# A nanobody against a Xylariales Ecp2 domain

The target is an Ecp2 effector protein domain-containing protein from Xylariales.

Target sequence: MRFVVSTLPAIALFSKLAIAQDDQWGIWFFSDGCHDTNGYSGTPGDKDKVLTCMPAQTSDPDGNEVPGPYTNIVTSNFESLGMKATLWNDTVCRELITTIDTDGCQVVPANNQIQAFNIGPK

Starting nanobody, numbered sequentially like the target: QVQLVESGGGLVRTGGSLRLSCAASGSISGILMVKWYRQAPGLQREWIATIFGRRFFFYASSVEGRFTGSRENEETVYLYLNNLEPEDTAVYYCEVTLAEPYESYWGQGTQVTVSS

A model of the two together, with the target as the first chain:
Amino acid sequence: MRFVVSTLPAIALFSKLAIAQDDQWGIWFFSDGCHDTNGYSGTPGDKDKVLTCMPAQTSDPDGNEVPGPYTNIVTSNFESLGMKATLWNDTVCRELITTIDTDGCQVVPANNQIQAFNIGPK
Amino acid sequence: QVQLVESGGGLVRTGGSLRLSCAASGSISGILMVKWYRQAPGLQREWIATIFGRRFFFYASSVEGRFTGSRENEETVYLYLNNLEPEDTAVYYCEVTLAEPYESYWGQGTQVTVSS
């Protein structure tokens, strides 16, 4: 009967919670198409995380490195969080492959292997 | 078409626990991530948990420490709800994102009601 009273405090709490959104992005590297058997874990982060020249790596569920070469990438929540990845064909980030600011599965241009990457705001 | 079914909701008392599940049917070749959301009446949908692959689990601060995600196999993901409070009353949804094609799918939701 007093649903209105019990909802007033809950409405205030839910209003704050209602504006909370997923602020996690993810990036995964694959050597053989974009499917979960190759990318059990990747690099996640929130909207404020910036990474500069990080090695491209993927691990299986047991924590073992899944070997490269990595030619495919999946990004998630880049569009919604305004994120951009820069992909490098070398480990010292001098040979640019491309930049990614959209979500989904992509294959890098022929004759490239993803060795390292940056993450930051678009 | 992929069909998602959430289940495991119901009525529980304050302090109780529930296990929600999200199961996919049809031809599914790889789940990239699963997200859990909830929506209380009259409010916008709230993100509460993300499972990336099989090993990375992230939680909204409102549920961290009380809710735990688990991925058992390629077709089923669980969300364990512990120490439930009346404020957790909502319809709970899973969103599954596949790797190829890169598409997301939603279930119809499962009701969780926490009574005092």
């Amino acid at each position: 009967m007093r649903f209105v009273v019990s909802t007033l405090p809950a409405i205030a709490l839910f209003s704050k919670l209602a504006i909370a959104q997923d602020d996690q992005w993810g990036i995964w590297f694959f050597s053989d198409g974009c499917h979960d058997t190759n990318g059990y874990s990747g690099t996640p982060g929130d909207k404020d995380k910036v990474l500069t020249c990080m090695p491209a790596q993927t691990s299986d569920p047991d924590g073992n490195e899944v070997p490269g070469p990595y030619t495919n990438i999946v990004t998630s929540n880049f569009e919604s969080l305004g994120m951009k990845a820069t992909l490098w064909n070398d480990t010292v980030c001098r040979e640019l492959i491309t930049t990614i600011d959209t979500d989904g599965c992509q294959v890098v241009p022929a004759n490239n292997q993803i060795q390292a990457f940056n993450i930051g705001p678009k | 078409q992929v069909q998602l079914v959430e289940s495991g909701g119901g009525l529980v008392r304050t302090g109780g626990s529930l296990r929600l599940s999200c199961a996919a049917s049809g031809s599914i070749s790889g789940i990239l991530m699963v997200k859990w959301y909830r929506q209380a009446p009259g409010l916008q949908r709230e993100w509460i948990a993300t499972i990336f692959g099989r090993r990375f689990f992230f939680y909204a601060s409102s549920v961290e420490g009380r809710f735990t995600g688990s991925r058992e196999n390629e077709e089923t993901v669980y969300l364990y709800l512990n120490n439930l409070e009346p404020e957790d009353t909502a319809v709970y949804y899973c969103e599954v994102t596949l790797a190829e094609p890169y598409e997301s799918y939603w279930g119809q939701g499962t009701q969780v009601t926490v009574s005092s």

All structures and binding outcomes here are computed predictions, untested by experiment.

## Binder position 102 in CDR3

If we introduce Y102T, predicted binding becomes far looser. In the parent, the best design so far, Y102 packs against target V74, D103 and G104 and hydrogen-bonds to the backbone of target T75. The variant has no reliable pose, perhaps because threonine is too short to span this surface.

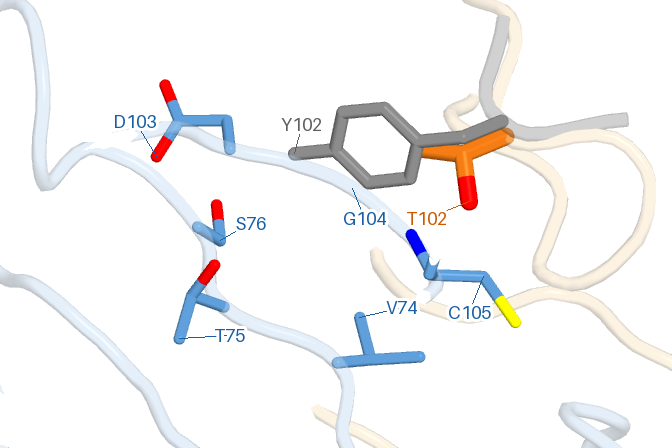
Y102T overlaid on the parent's pose near target V74, T75, D103 and G104, with the old side chain gray, the new one orange and target residues blue. In every panel, a dashed line is a polar contact in that particular model; only those that persist from model to model count as bonds in the text.

Should Y102L be adopted, the target is expected to be held much more weakly. Leucine offers hydrophobic bulk but neither a flat ring nor a hydroxyl, and the complex cannot be modelled with confidence.

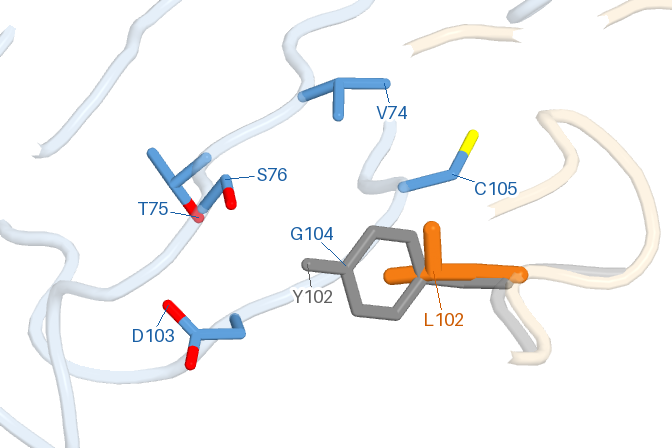
Y102L overlaid on the parent's pose beside target V74, T75, D103 and G104.

The Y102N variant's predicted binding falls far below the parent's. Asparagine can form hydrogen bonds, yet the pose is again uncertain. Neither polarity nor hydrophobicity alone seems to replace tyrosine, which stays.

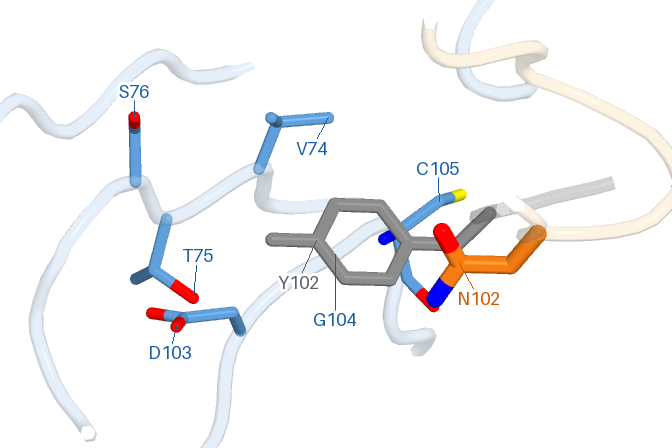
Y102N beside target V74, T75, D103 and G104.

## CDR1 and the target loop around D36

With I31H, predicted affinity worsens. Binder I31 only grazes target D36, but histidine leaves no dependable pose. So slight a contact does not explain the loss.

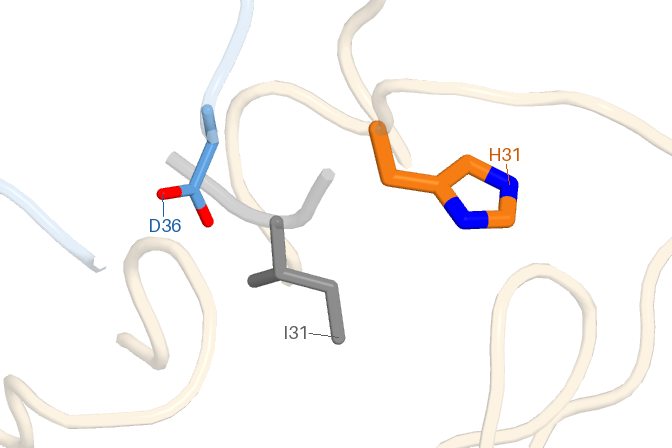
I31H near target D36.

The G30R and I31N variant is predicted to bind worse. Both original CDR1 residues merely brush target D36. Arginine could in principle pair with that aspartate, but no trustworthy pose emerges, and the starting design remains the parent.

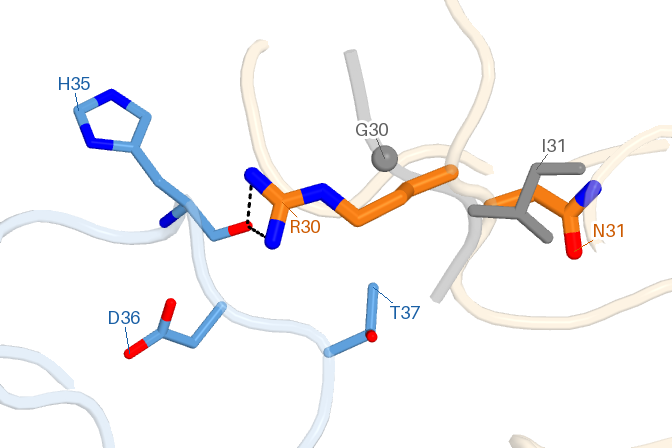
G30R and I31N near target H35, D36 and T37.

Carrying G30L and E100V, the nanobody is predicted to be a far stronger binder. Where glycine hardly reached the target, L30 packs against its F30, D36 and Y40. In CDR3, E100 touched target C34 and hydrogen-bonded to its backbone; V100 gives up the bond and lies against target C34 and H35. The pose shifts, and binder framework residue W47 gains target Q24. Added nonpolar packing is a plausible cause, though neither mutation can be credited alone. This variant becomes the parent.

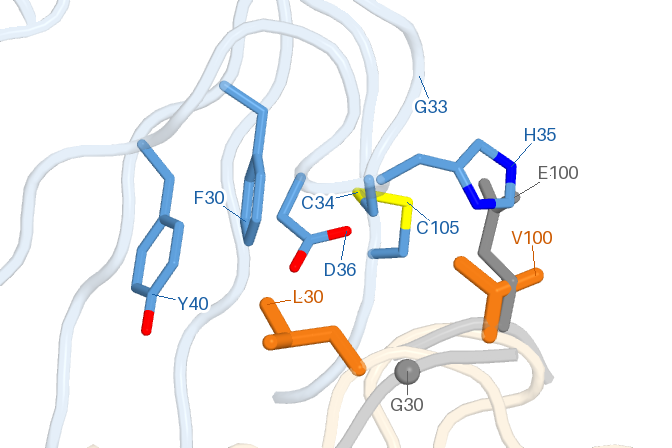
G30L and E100V among target F30, C34, H35, D36 and Y40.

## CDR2 and the target's aromatic patch

If we introduce L30G and G53L, predicted binding tightens. Binder position 30 returns to glycine and loses its contacts, while CDR2 position 53, previously without a steady partner, now packs against target W28 and Y40. Leucine suits these broad rings, and Y40 is in effect handed from one binder loop to another.

The pose moves again. Binder L32 gains target S76 and loses W28, binder M33 gains N77, binder F52 gains Q24 and loses G26, and binder W47 releases Q24. Both mutations are carried forward, along with V100.

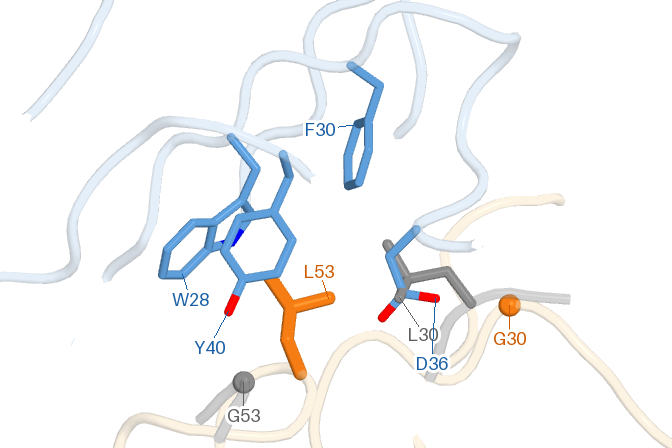
L30G and G53L beside target W28, F30, D36 and Y40.

Should L53G and F56H be adopted, the predicted hold on the target is much weaker. Glycine removes the side chain covering target W28 and Y40, while histidine puts a more polar ring where binder F56 met target W28 and P44. No credible pose remains, possibly because both mutations thin the hydrophobic cover over W28.

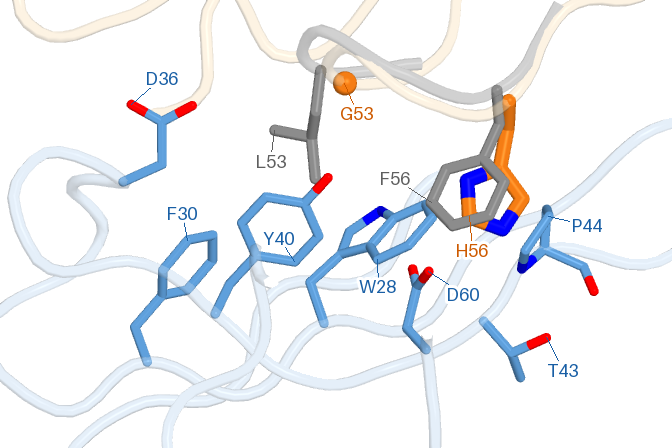
L53G and F56H overlaid on the parent's pose near target W28, Y40 and P44.

The R54Y variant's modelled binding badly trails the parent's. Binder R54 now forms a salt bridge with target D36, which neutral tyrosine cannot reproduce. The pose becomes uncertain, suggesting that this charge pair helps position CDR2.

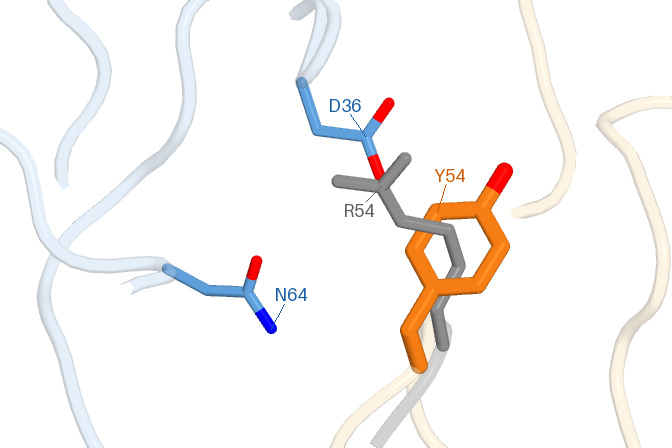
R54Y overlaid on the parent's pose near target D36 and N64.

## The CDR2 and CDR3 contacts together

With L53Y and Y102R, predicted affinity drops sharply. In the current parent, Y102 packs against target S76, D103 and G104 and hydrogen-bonds to the backbone of target N77. Arginine might be expected to suit D103, and tyrosine at binder position 53 to suit target W28 and Y40, but together they yield no reliable pose.

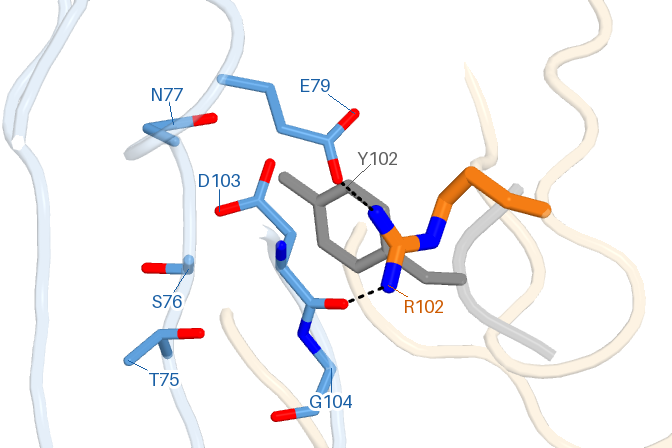
Y102R beside target S76, N77, D103 and G104.

The R55T and Y102L variant is predicted to bind far worse. Threonine cannot keep binder R55's salt bridge and packing with target D60, and the model settles on no convincing pose. Y102L was already damaging alone in the starting design, so this says little about R55 itself.

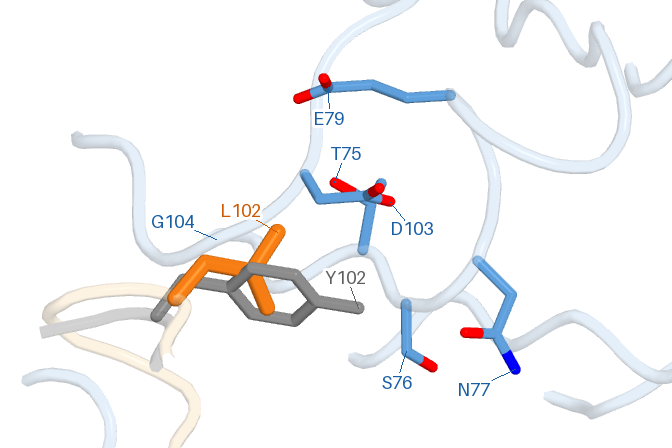
Y102L overlaid on the parent's pose near target S76, N77, D103 and G104.

Carrying Y59F and Y102F, the nanobody is expected to be a much weaker binder. CDR2 position 59 loses its faint touch on target A20. Binder F102 still packs against target D103 and G104, but lacks both the S76 contact and the bond to N77.

In the shifted pose, binder T50 gains a hydrogen bond to target D22 and binder A99 reaches C34. However, binder L32 and M33 leave target S76 and N77, and binder Y37 loses its bond to D22. The hydroxyl at position 102 may help fix the pose, although Y59F could also contribute.

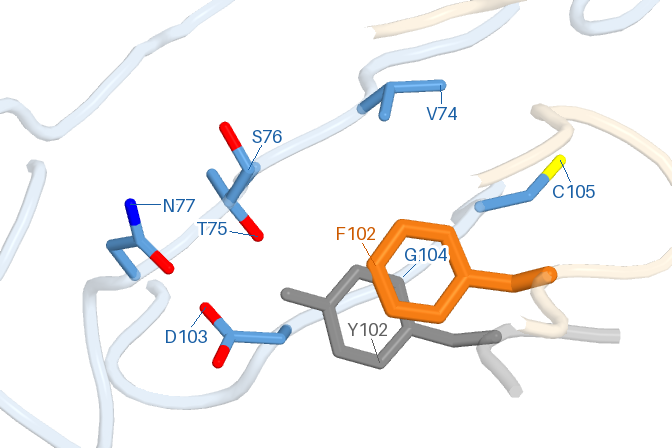
Y102F beside target S76, N77, D103 and G104.

If we introduce R54A and Y102W, modelled binding is far looser. Alanine cannot form the salt bridge to target D36, while tryptophan brings a larger ring without a hydroxyl to the site by target N77. Either could account for the ill-defined pose, and the parent is kept.

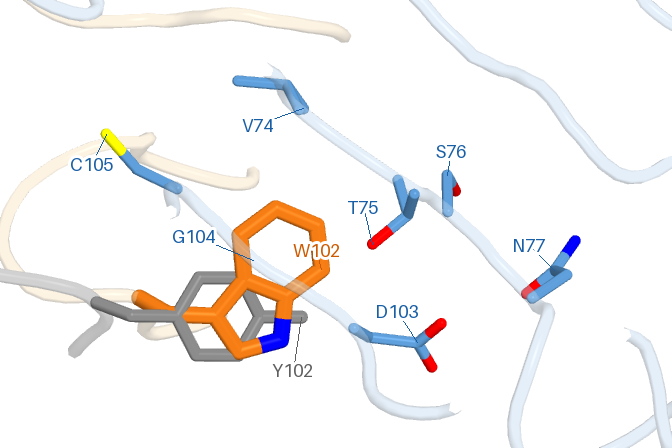
Y102W beside target S76, N77, D103 and G104.

## Nonpolar contacts and their neighbours

Should A99M be adopted, the target is predicted to be held more tightly. In CDR3, A99 touches only target V74, whereas methionine extends to target F30, C34, H35 and D36 as well. Its long, flexible side chain appears to fill space that alanine leaves empty. Binder E74 also gains target T37, while binder R55 stops packing against D60 and binder V100 against C34. This variant becomes the parent.

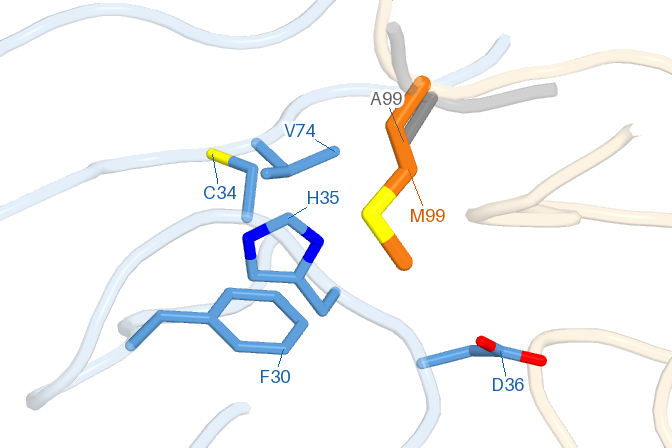
A99M among target F30, C34, H35, D36 and V74.

The L53I variant's predicted binding falls short of the parent's. Isoleucine still packs against target W28 and Y40, although binder E74 loses target T37. Since the two side chains are equal in size, branching closer to the backbone may simply give a poorer fit.

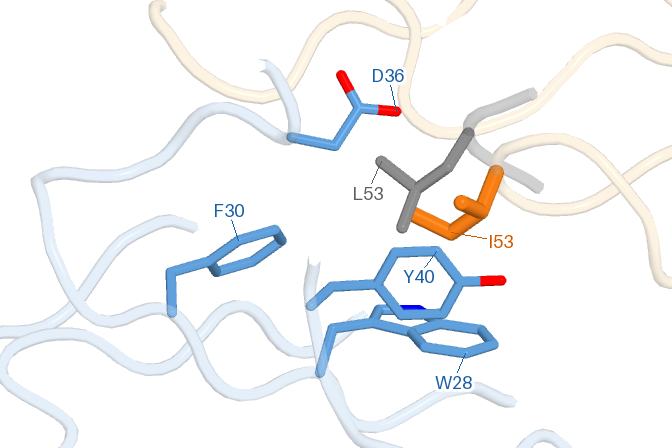
L53I beside target W28, F30, D36 and Y40.

With L53R and Y102W, computed affinity declines steeply. Arginine places a charge where leucine covered target W28 and Y40, and tryptophan again replaces the tyrosine bonded to target N77. Without a dependable pose, the blame cannot be divided.

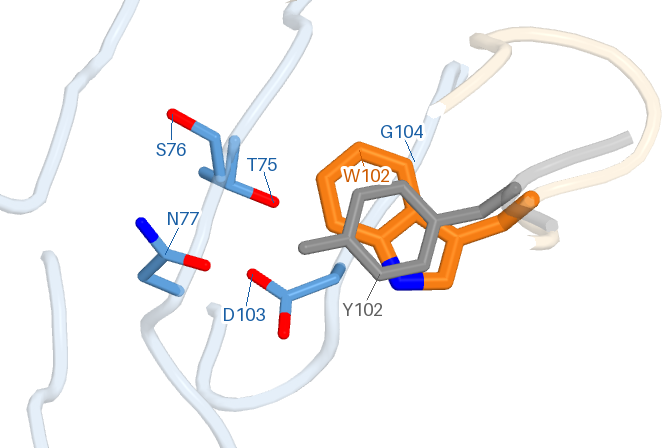
Y102W overlaid on the parent's pose near target S76, N77, D103 and G104.

The L53G and M99L variant is expected to bind much worse, and its placement is uncertain. Glycine gives up the packing against target W28 and Y40, while leucine is shorter and more branched than the methionine spanning target F30 to V74. M99L is not tested alone, so its own cost is unknown.

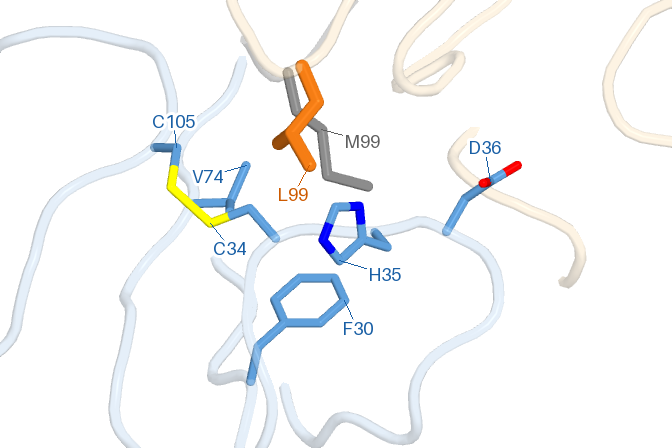
M99L overlaid on the parent's pose near target F30, C34, H35, D36 and V74.

Carrying I31K and T50H, the nanobody is predicted to be a far weaker binder. Binder K31 makes a backbone hydrogen bond with target D36, which isoleucine only skimmed. In CDR2, T50 lay at the margin of target D22 and Q24, whereas H50 packs against D22 and hydrogen-bonds to it. Yet binder L32, M33 and K35 lose their packing against target S76, N77 and D22, respectively. The new bonds seem to come at the expense of a better existing fit.

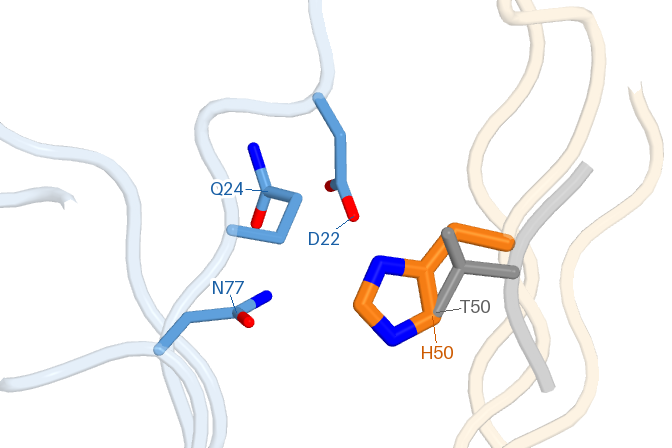
T50H beside target D22, Q24 and N77.

If we introduce L32I and L53K, predicted binding loosens greatly. Isoleucine changes the branching of the CDR1 residue that rests on target V74 and S76, and lysine brings a charge to target W28 and Y40. No reliable pose results; either mutation may disturb the nonpolar packing.

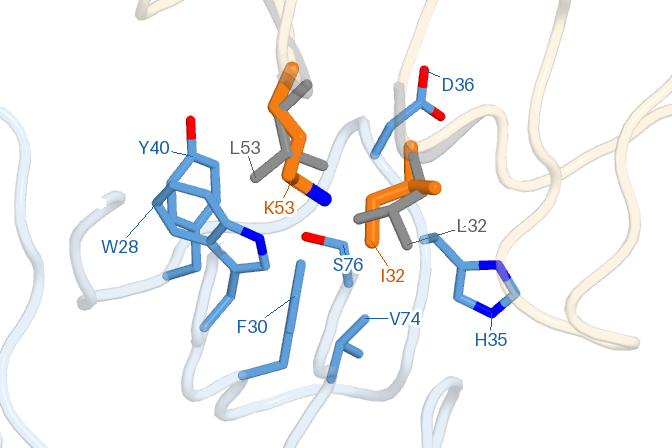
L32I and L53K overlaid on the parent's pose near target W28, Y40, V74 and S76.

## What the target asks of a binder

The best design is the A99M variant, which differs from the start by G53L, A99M and E100V. Its modelled interface is confident, and its predicted binding is far better than the starting nanobody's.

Final sequence: QVQLVESGGGLVRTGGSLRLSCAASGSISGILMVKWYRQAPGLQREWIATIFLRRFFFYASSVEGRFTGSRENEETVYLYLNNLEPEDTAVYYCEVTLMVPYESYWGQGTQVTVSS

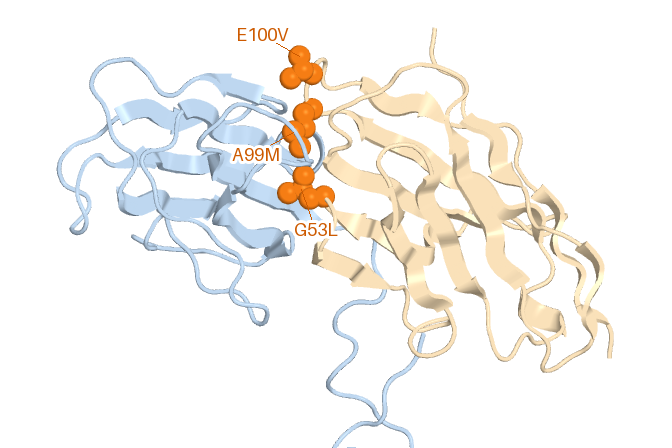
The final complex, with the target pale blue, the binder pale orange and side chains that differ from the start as orange spheres.

The predictions favor nonpolar side chains of the right shape. Binder L53 suits target W28 and Y40 better than isoleucine does, and binder M99 suits the site lined by target F30, C34, H35, D36 and V74 better than alanine. Binder F52, F56 and F58 cover the surface around target Q24, W28 and P44, while binder L32 and M33 rest on target V74, S76 and N77. Binder V100 ends up against target C105, though its benefit is never isolated.

They also favor tyrosine at binder position 102, where it both packs and bonds to the target backbone; every variant replacing it fares far worse. Positive charge fits opposite the target's aspartates: binder K35 at D22, R54 and R71 at D36, and R55 at D60. Of these, only R54 is tested alone.

The predictions argue against losing that arginine, and against gaining polar contacts at the cost of established packing. Glycine, tyrosine or a positive charge at binder position 53 and polar replacements for binder I31 also look unpromising, although most of that evidence comes from paired mutations.